Q: The target is a DUF952 domain-containing protein from Brevibacillus, and the binder is a 71-residue minibinder.

Target: MSLIVKTSNHSQWAEAQRTESIHFESLDTEGFIHCSTPAQVEAVLNKLYRGRNDILLLLLDESKVTAEIKYEQAKNGQLYPHIYGPLNLDAVVKTAAVLPDAEGNFHIDPETLTQDVI

Starting design: QLNISEKDLDEFRNFFAESSASRDLIEELGDYAKVYATAYAAFKEYLKGGLTKKELAELLEKRFEELKKAQ

How does this design sit?

A: All structures and outcomes here are computed predictions, not measurements. The binder leans mainly on its first two helices. In helix 1, Glu18 forms a salt bridge with target Lys6 and lies against target Phe24, Glu25 and Ser26. In helix 2, Ser20 hydrogen-bonds to target Glu30 and His34, while Glu27 pairs with target Lys47. Residues belong to the binder unless I call them the target's.

Q: What does the first step, Y32F with Y46K, do?

A: It gives a predicted gain and becomes the running best. In helix 3, Phe32 rests against target Leu48 as Tyr32 did, while position 46 has no lasting contact either way. Losing a hydroxyl may suit the nonpolar leucine, but neither replacement is tested alone.

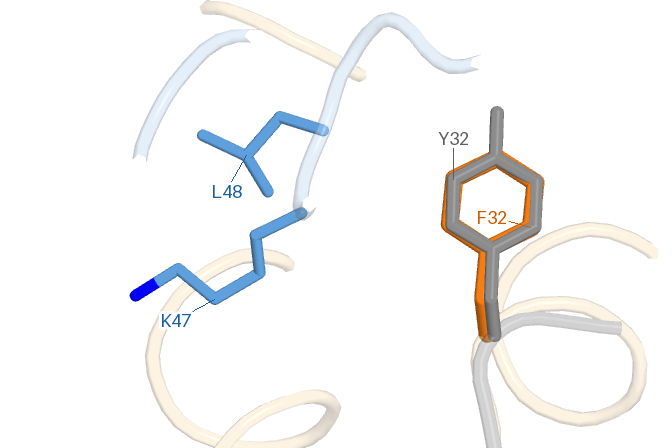
Y32F beside target Lys47 and Leu48, with the old side chain gray, the new one orange and target residues blue. Only one of the repeated predictions is pictured each time, with dashes for its possible hydrogen bonds; the text counts only contacts that most of the models share.

Q: And R13K with Y40F?

A: The pair is predicted to bind much worse and is dropped. Arg13, in helix 1, lies against target Arg52 despite their like charges; Tyr40 has no steady partner. The variant cannot be placed reliably. Arginines can stack their flat ends, which lysine may fail to mimic.

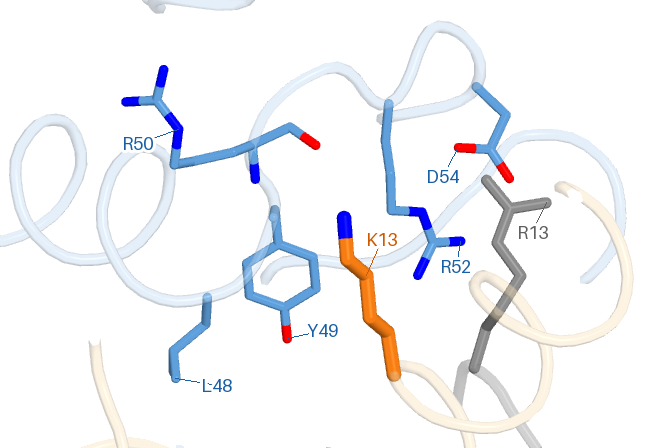
R13K overlaid on the earlier pose, near target Tyr49 and Arg52.

Q: What about F15H with D24Q?

A: That is a large predicted loss, so the running best stands. Phe15 grazes target Glu25, and Asp24 lies against target Lys75. The new contacts are uncertain, but removing a negative charge beside that lysine could contribute.

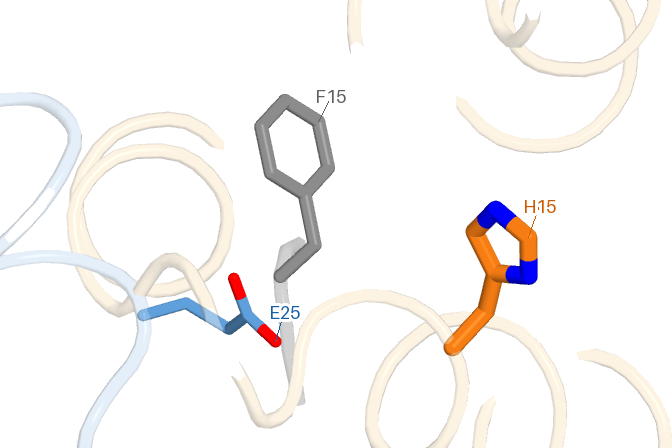
F15H overlaid on the earlier pose, near target Glu25.

Q: How does R13K fare with D24A?

A: It is predicted to destabilize the complex greatly, and is set aside. The side chains meeting target Arg52 and Lys75 both change, and no dependable pose emerges. Two losses with Lys13 cast suspicion on it without isolating it.

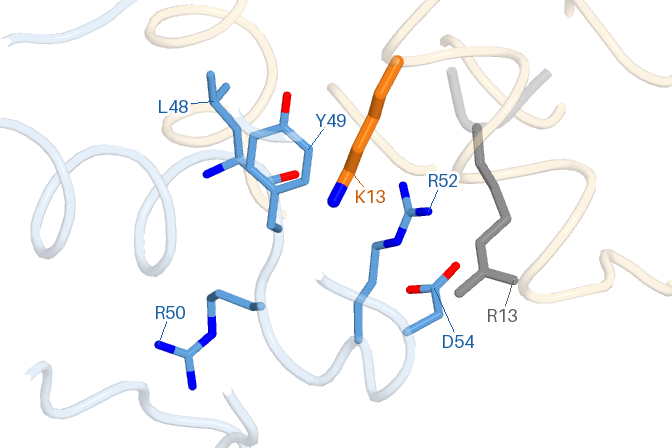
R13K overlaid on the earlier pose, near target Arg50 and Arg52.

Q: What happens with A17P and Y36M?

A: A large predicted loss rules them out. Ala17 nestles against target Tyr49, while Tyr36 has no regular contact. The variant's placement is unclear; proline, lacking a backbone amide hydrogen, may distort helix 1 just before Glu18.

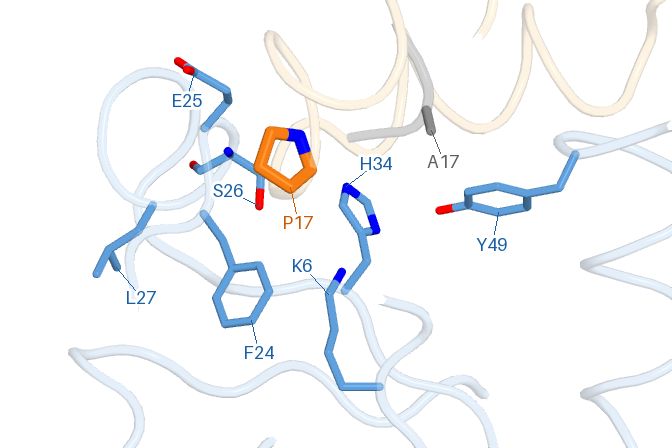
A17P overlaid on the earlier pose, near target His34 and Tyr49.

Q: And I26M with E58K?

A: This design is predicted to bind much better and becomes the running best. Met26, in helix 2, keeps isoleucine's contact with target Lys47, and position 58, in helix 4, stays unengaged. Phe16 now meets target Leu48 as Phe32 lets go, and Glu27 gains a hydrogen bond to target Asn76. Flexible, unbranched methionine may let the helices settle differently, though Lys58 could also contribute.

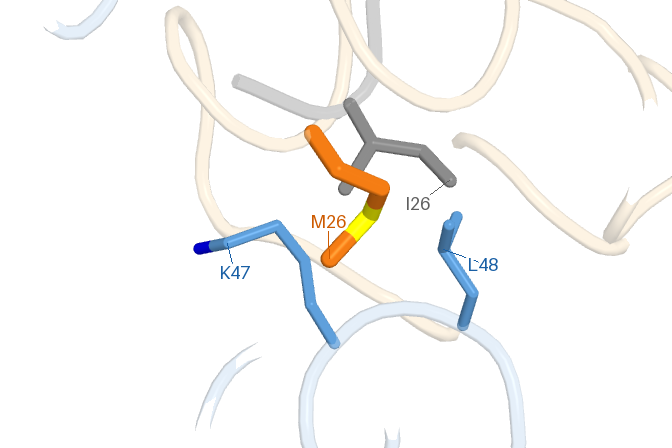
I26M beside target Lys47 and Leu48.

Q: What do S22A and R23Q bring?

A: A predicted gain, and both carry forward. Position 22 still only brushes target Leu48. Arg23 lay against target His34 and Leu48, whereas Gln23 touches that area lightly. Glu18 loses its salt bridge to target Lys6 and shifts its hydrogen bonding to the backbone of target Glu25 and Ser26. Alanine may steady helix 2, and neutral glutamine may better suit the target's nearby lysines.

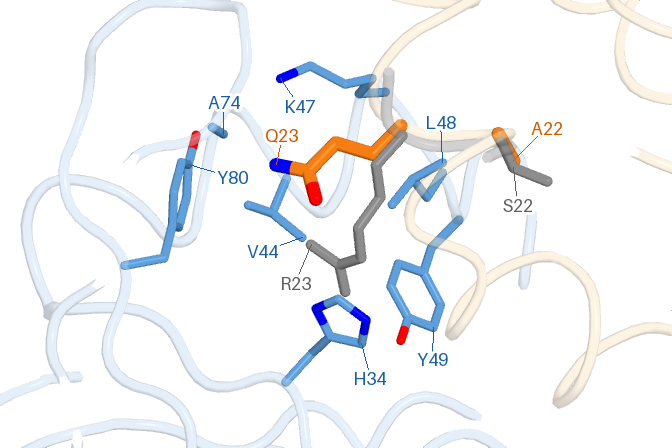
R23Q and S22A near target His34, Lys47 and Leu48.

Q: What about reverting with M26I and K58E?

A: The reversal is predicted to destabilize the complex sharply, so Met26 and Lys58 stay. Ile26 still meets target Lys47, but Phe16 loses target Leu48. Glu18 regains its salt bridge to target Lys6 without rescuing the design, suggesting that the nonpolar packing matters more.

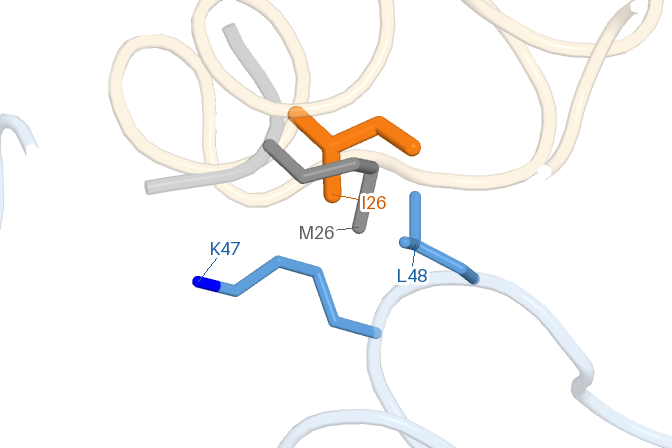
M26I beside target Lys47 and Leu48.

Q: And E28N with K54R?

A: They are predicted to bind worse and are not kept. Asn28, in helix 2, gives up glutamate's salt bridge to target Lys75. Arg54, in helix 4, loses lysine's faint contact with target Asp28 and Thr29. The missing charge pair seems the likelier cause.

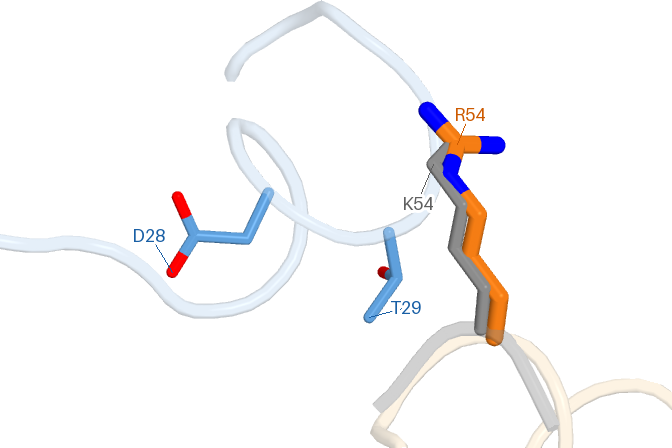
K54R near target Asp28 and Thr29.

Q: How do N14W and E18T fare?

A: The predicted loss is large, and both are discarded. Asn14 hydrogen-bonds to target Asn9, and Glu18 to the target backbone. The variant has no trustworthy pose; tryptophan may be too bulky, or threonine too short, to preserve those bonds.

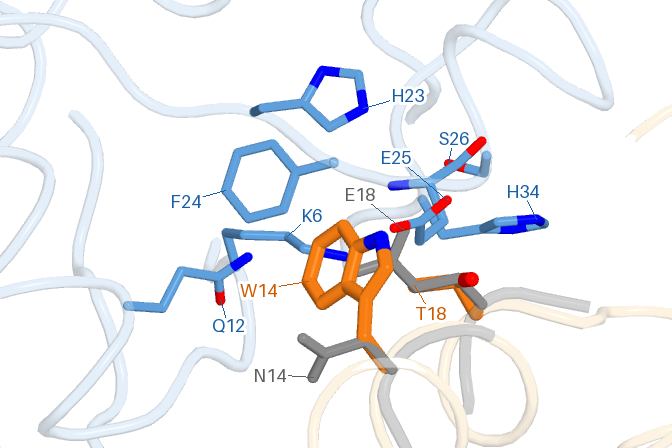
E18T and N14W overlaid on the earlier pose, near target Gln12, Glu25 and Ser26.

Q: What about R13H with E18I?

A: This variant is predicted to bind far worse, leaving the running best unchanged. Its contacts are unresolved. Histidine may fall short of target Arg52, and isoleucine's side chain cannot take over glutamate's hydrogen bonds to target Glu25 and Ser26.

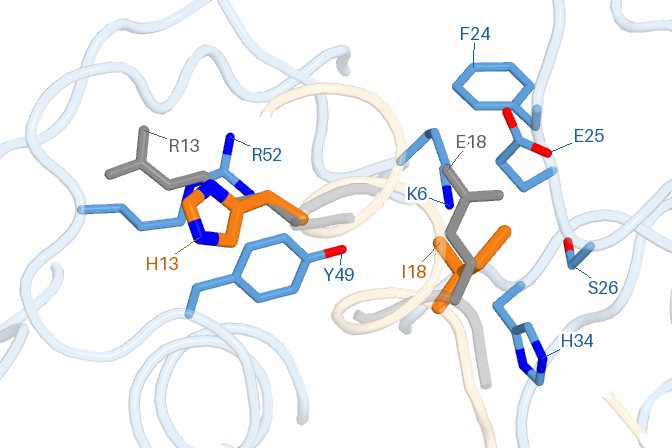
E18I and R13H overlaid on the earlier pose, near target Glu25, Ser26 and Arg52.

Q: And R13Y with S20Q?

A: They bring a large predicted loss and are dropped. No clear pose remains. Besides changing the partner of target Arg52, the step puts a longer side chain where Ser20 bonds to target Glu30 and His34, possibly crowding them.

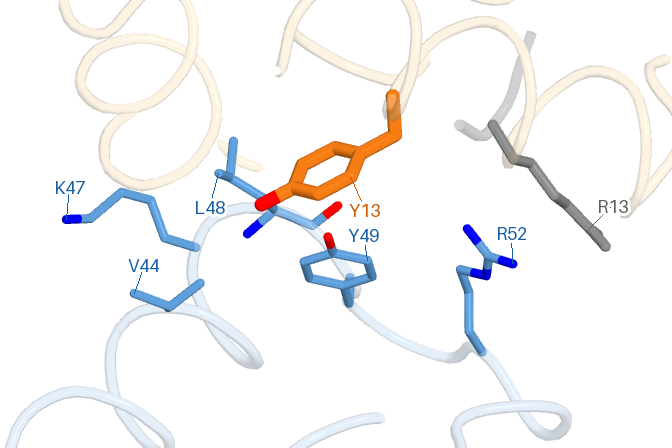
R13Y overlaid on the earlier pose, near target Leu48, Tyr49 and Arg52.

Q: What comes of E18N with E27L?

A: Binding is predicted to be much worse, so neither stays. The geometry is uncertain, but asparagine has less reach toward the target backbone, and leucine cannot reproduce Glu27's salt bridge to target Lys47 or hydrogen bond to target Asn76.

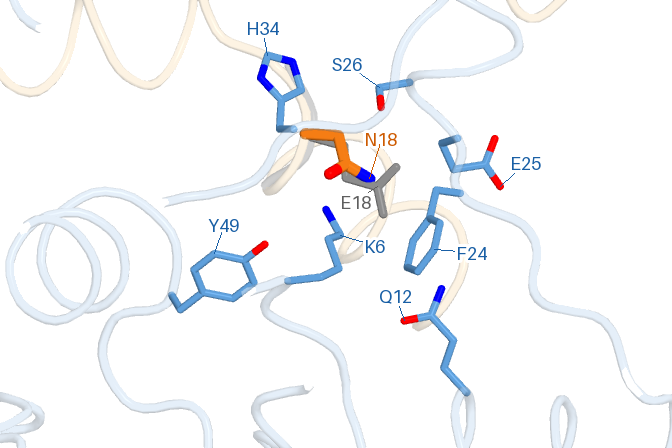
E18N overlaid on the earlier pose, near target Phe24, Glu25 and Ser26.

Q: And E18H with K54N?

A: The pair is predicted to destabilize the complex strongly and is left behind. It yields no reliable placement. Lys54 only skims target Asp28 and Thr29, so losing Glu18's carboxylate is the more plausible cause, consistent with the threonine, isoleucine and asparagine variants.

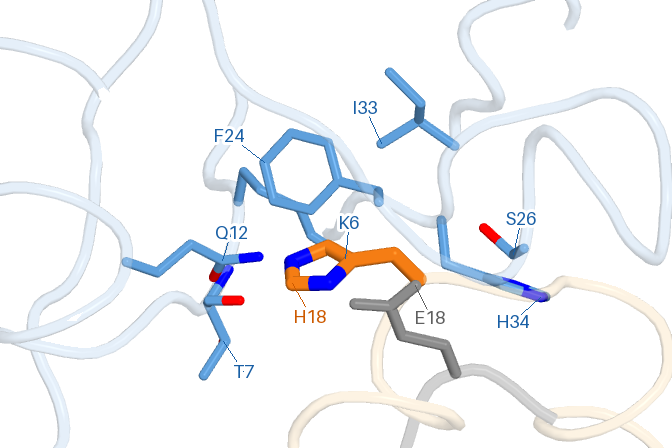
E18H overlaid on the earlier pose, near target Phe24, Ser26 and His34.

Q: What do N14G and Y36F do?

A: They cause a large predicted loss, and the running best holds. The pose is in doubt. Glycine removes the side chain beside target Asn9 and may loosen helix 1. Tyr36 lacks a steady target contact, but could matter to the fold.

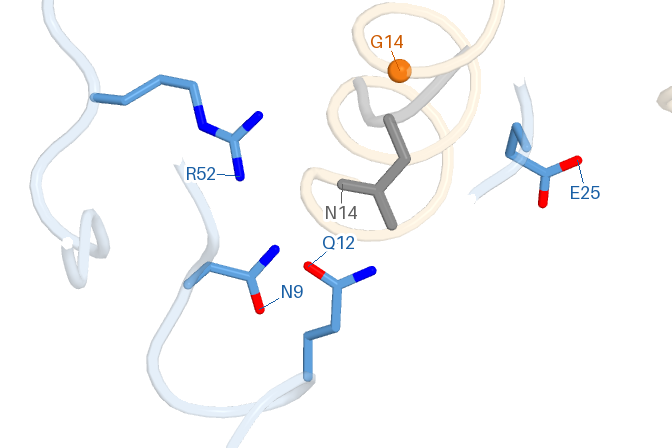
N14G overlaid on the earlier pose, near target Asn9 and Gln12.

Q: How about F15M with D24N?

A: That design is predicted to bind far worse and is rejected. Its interface is unclear. Like glutamine and alanine, asparagine removes the charge beside target Lys75, although replacing Phe15, which hardly reaches target Glu25, might also disturb the binder itself.

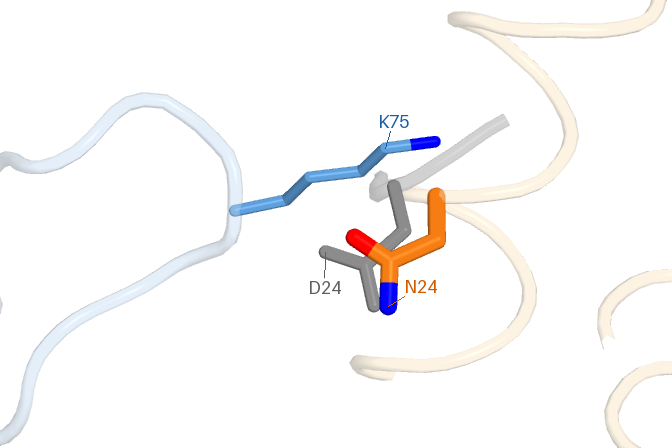
D24N beside target Lys75.

Q: And F16L with F32Y?

A: A large predicted loss keeps both out. In the running best, both phenylalanines press against target Leu48, and Phe32 also meets target Arg50. The variant cannot be positioned with confidence, but a smaller residue at 16 and a hydroxyl at 32 may spoil this nonpolar cluster.

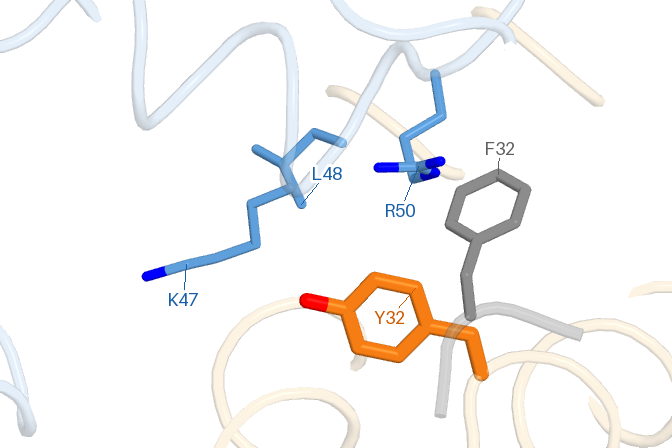
F32Y near target Lys47, Leu48 and Arg50.

Q: What about R13Y with A22S?

A: These are predicted to destabilize the complex greatly and are not adopted. No convincing pose results. Ser22 was tolerated earlier, at the edge of target Leu48, so suspicion falls on losing Arg13 against target Arg52.

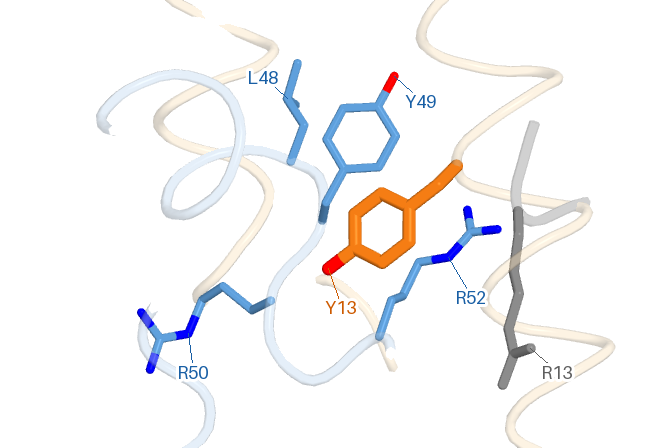
R13Y overlaid on the earlier pose, near target Tyr49, Arg50 and Arg52.

Q: And S19D with E27K?

A: The predicted loss is large, and neither is retained. Ser19, in a loop, lightly touches target Glu30 and His34, while Glu27 pairs with target Lys47. The new arrangement is uncertain, but each replacement could bring like charges together.

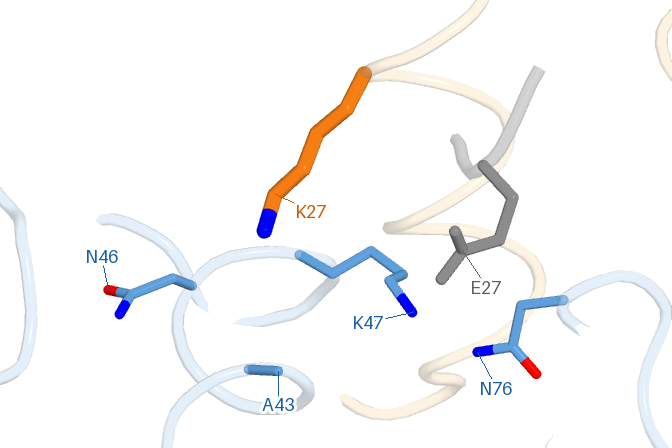
E27K overlaid on the earlier pose, near target Lys47 and Asn76.

Q: Which design is best overall?

A: The one carrying S22A, R23Q, I26M, Y32F, Y46K and E58K. It is predicted to bind much better than the start, with a confidently modelled interface.

Final design: QLNISEKDLDEFRNFFAESSAAQDLMEELGDFAKVYATAYAAFKEKLKGGLTKKELAKLLEKRFEELKKAQ

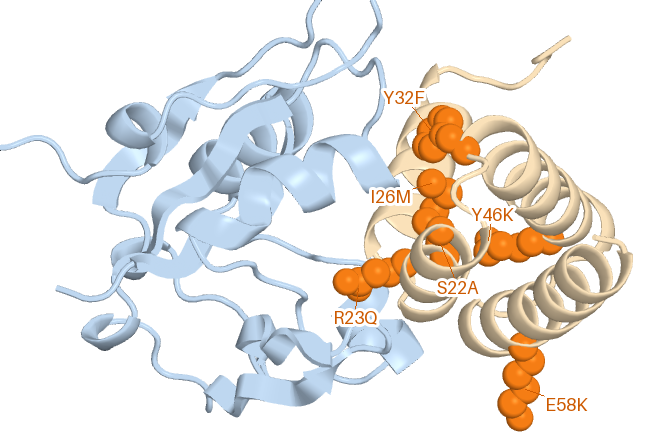
The final complex, with the target pale blue, the binder pale orange and side chains differing from the start as orange spheres.

Q: What does this target want from a binder?

A: The predictions favor a polar anchor: Glu18 reaching the backbone of target Glu25 and Ser26, small Ser20 at target Glu30 and His34, and Asn14 at target Asn9. They also favor Arg13 against target Arg52 and compact Ala17 against target Tyr49. Phe16 and Phe32 supply nonpolar rings for target Leu48, with flexible Met26 along target Lys47. Acidic Asp24, Glu27 and Glu28 complement target Lys47 and Lys75, while Lys53, never varied, pairs with target Glu25 and Asp28.

The predictions argue against replacing Arg13, Asn14 or Glu18, neutralizing or reversing those helix 2 acids, enlarging Ser20, or putting proline at 17. Since every step pairs two replacements, each single-position preference remains an inference.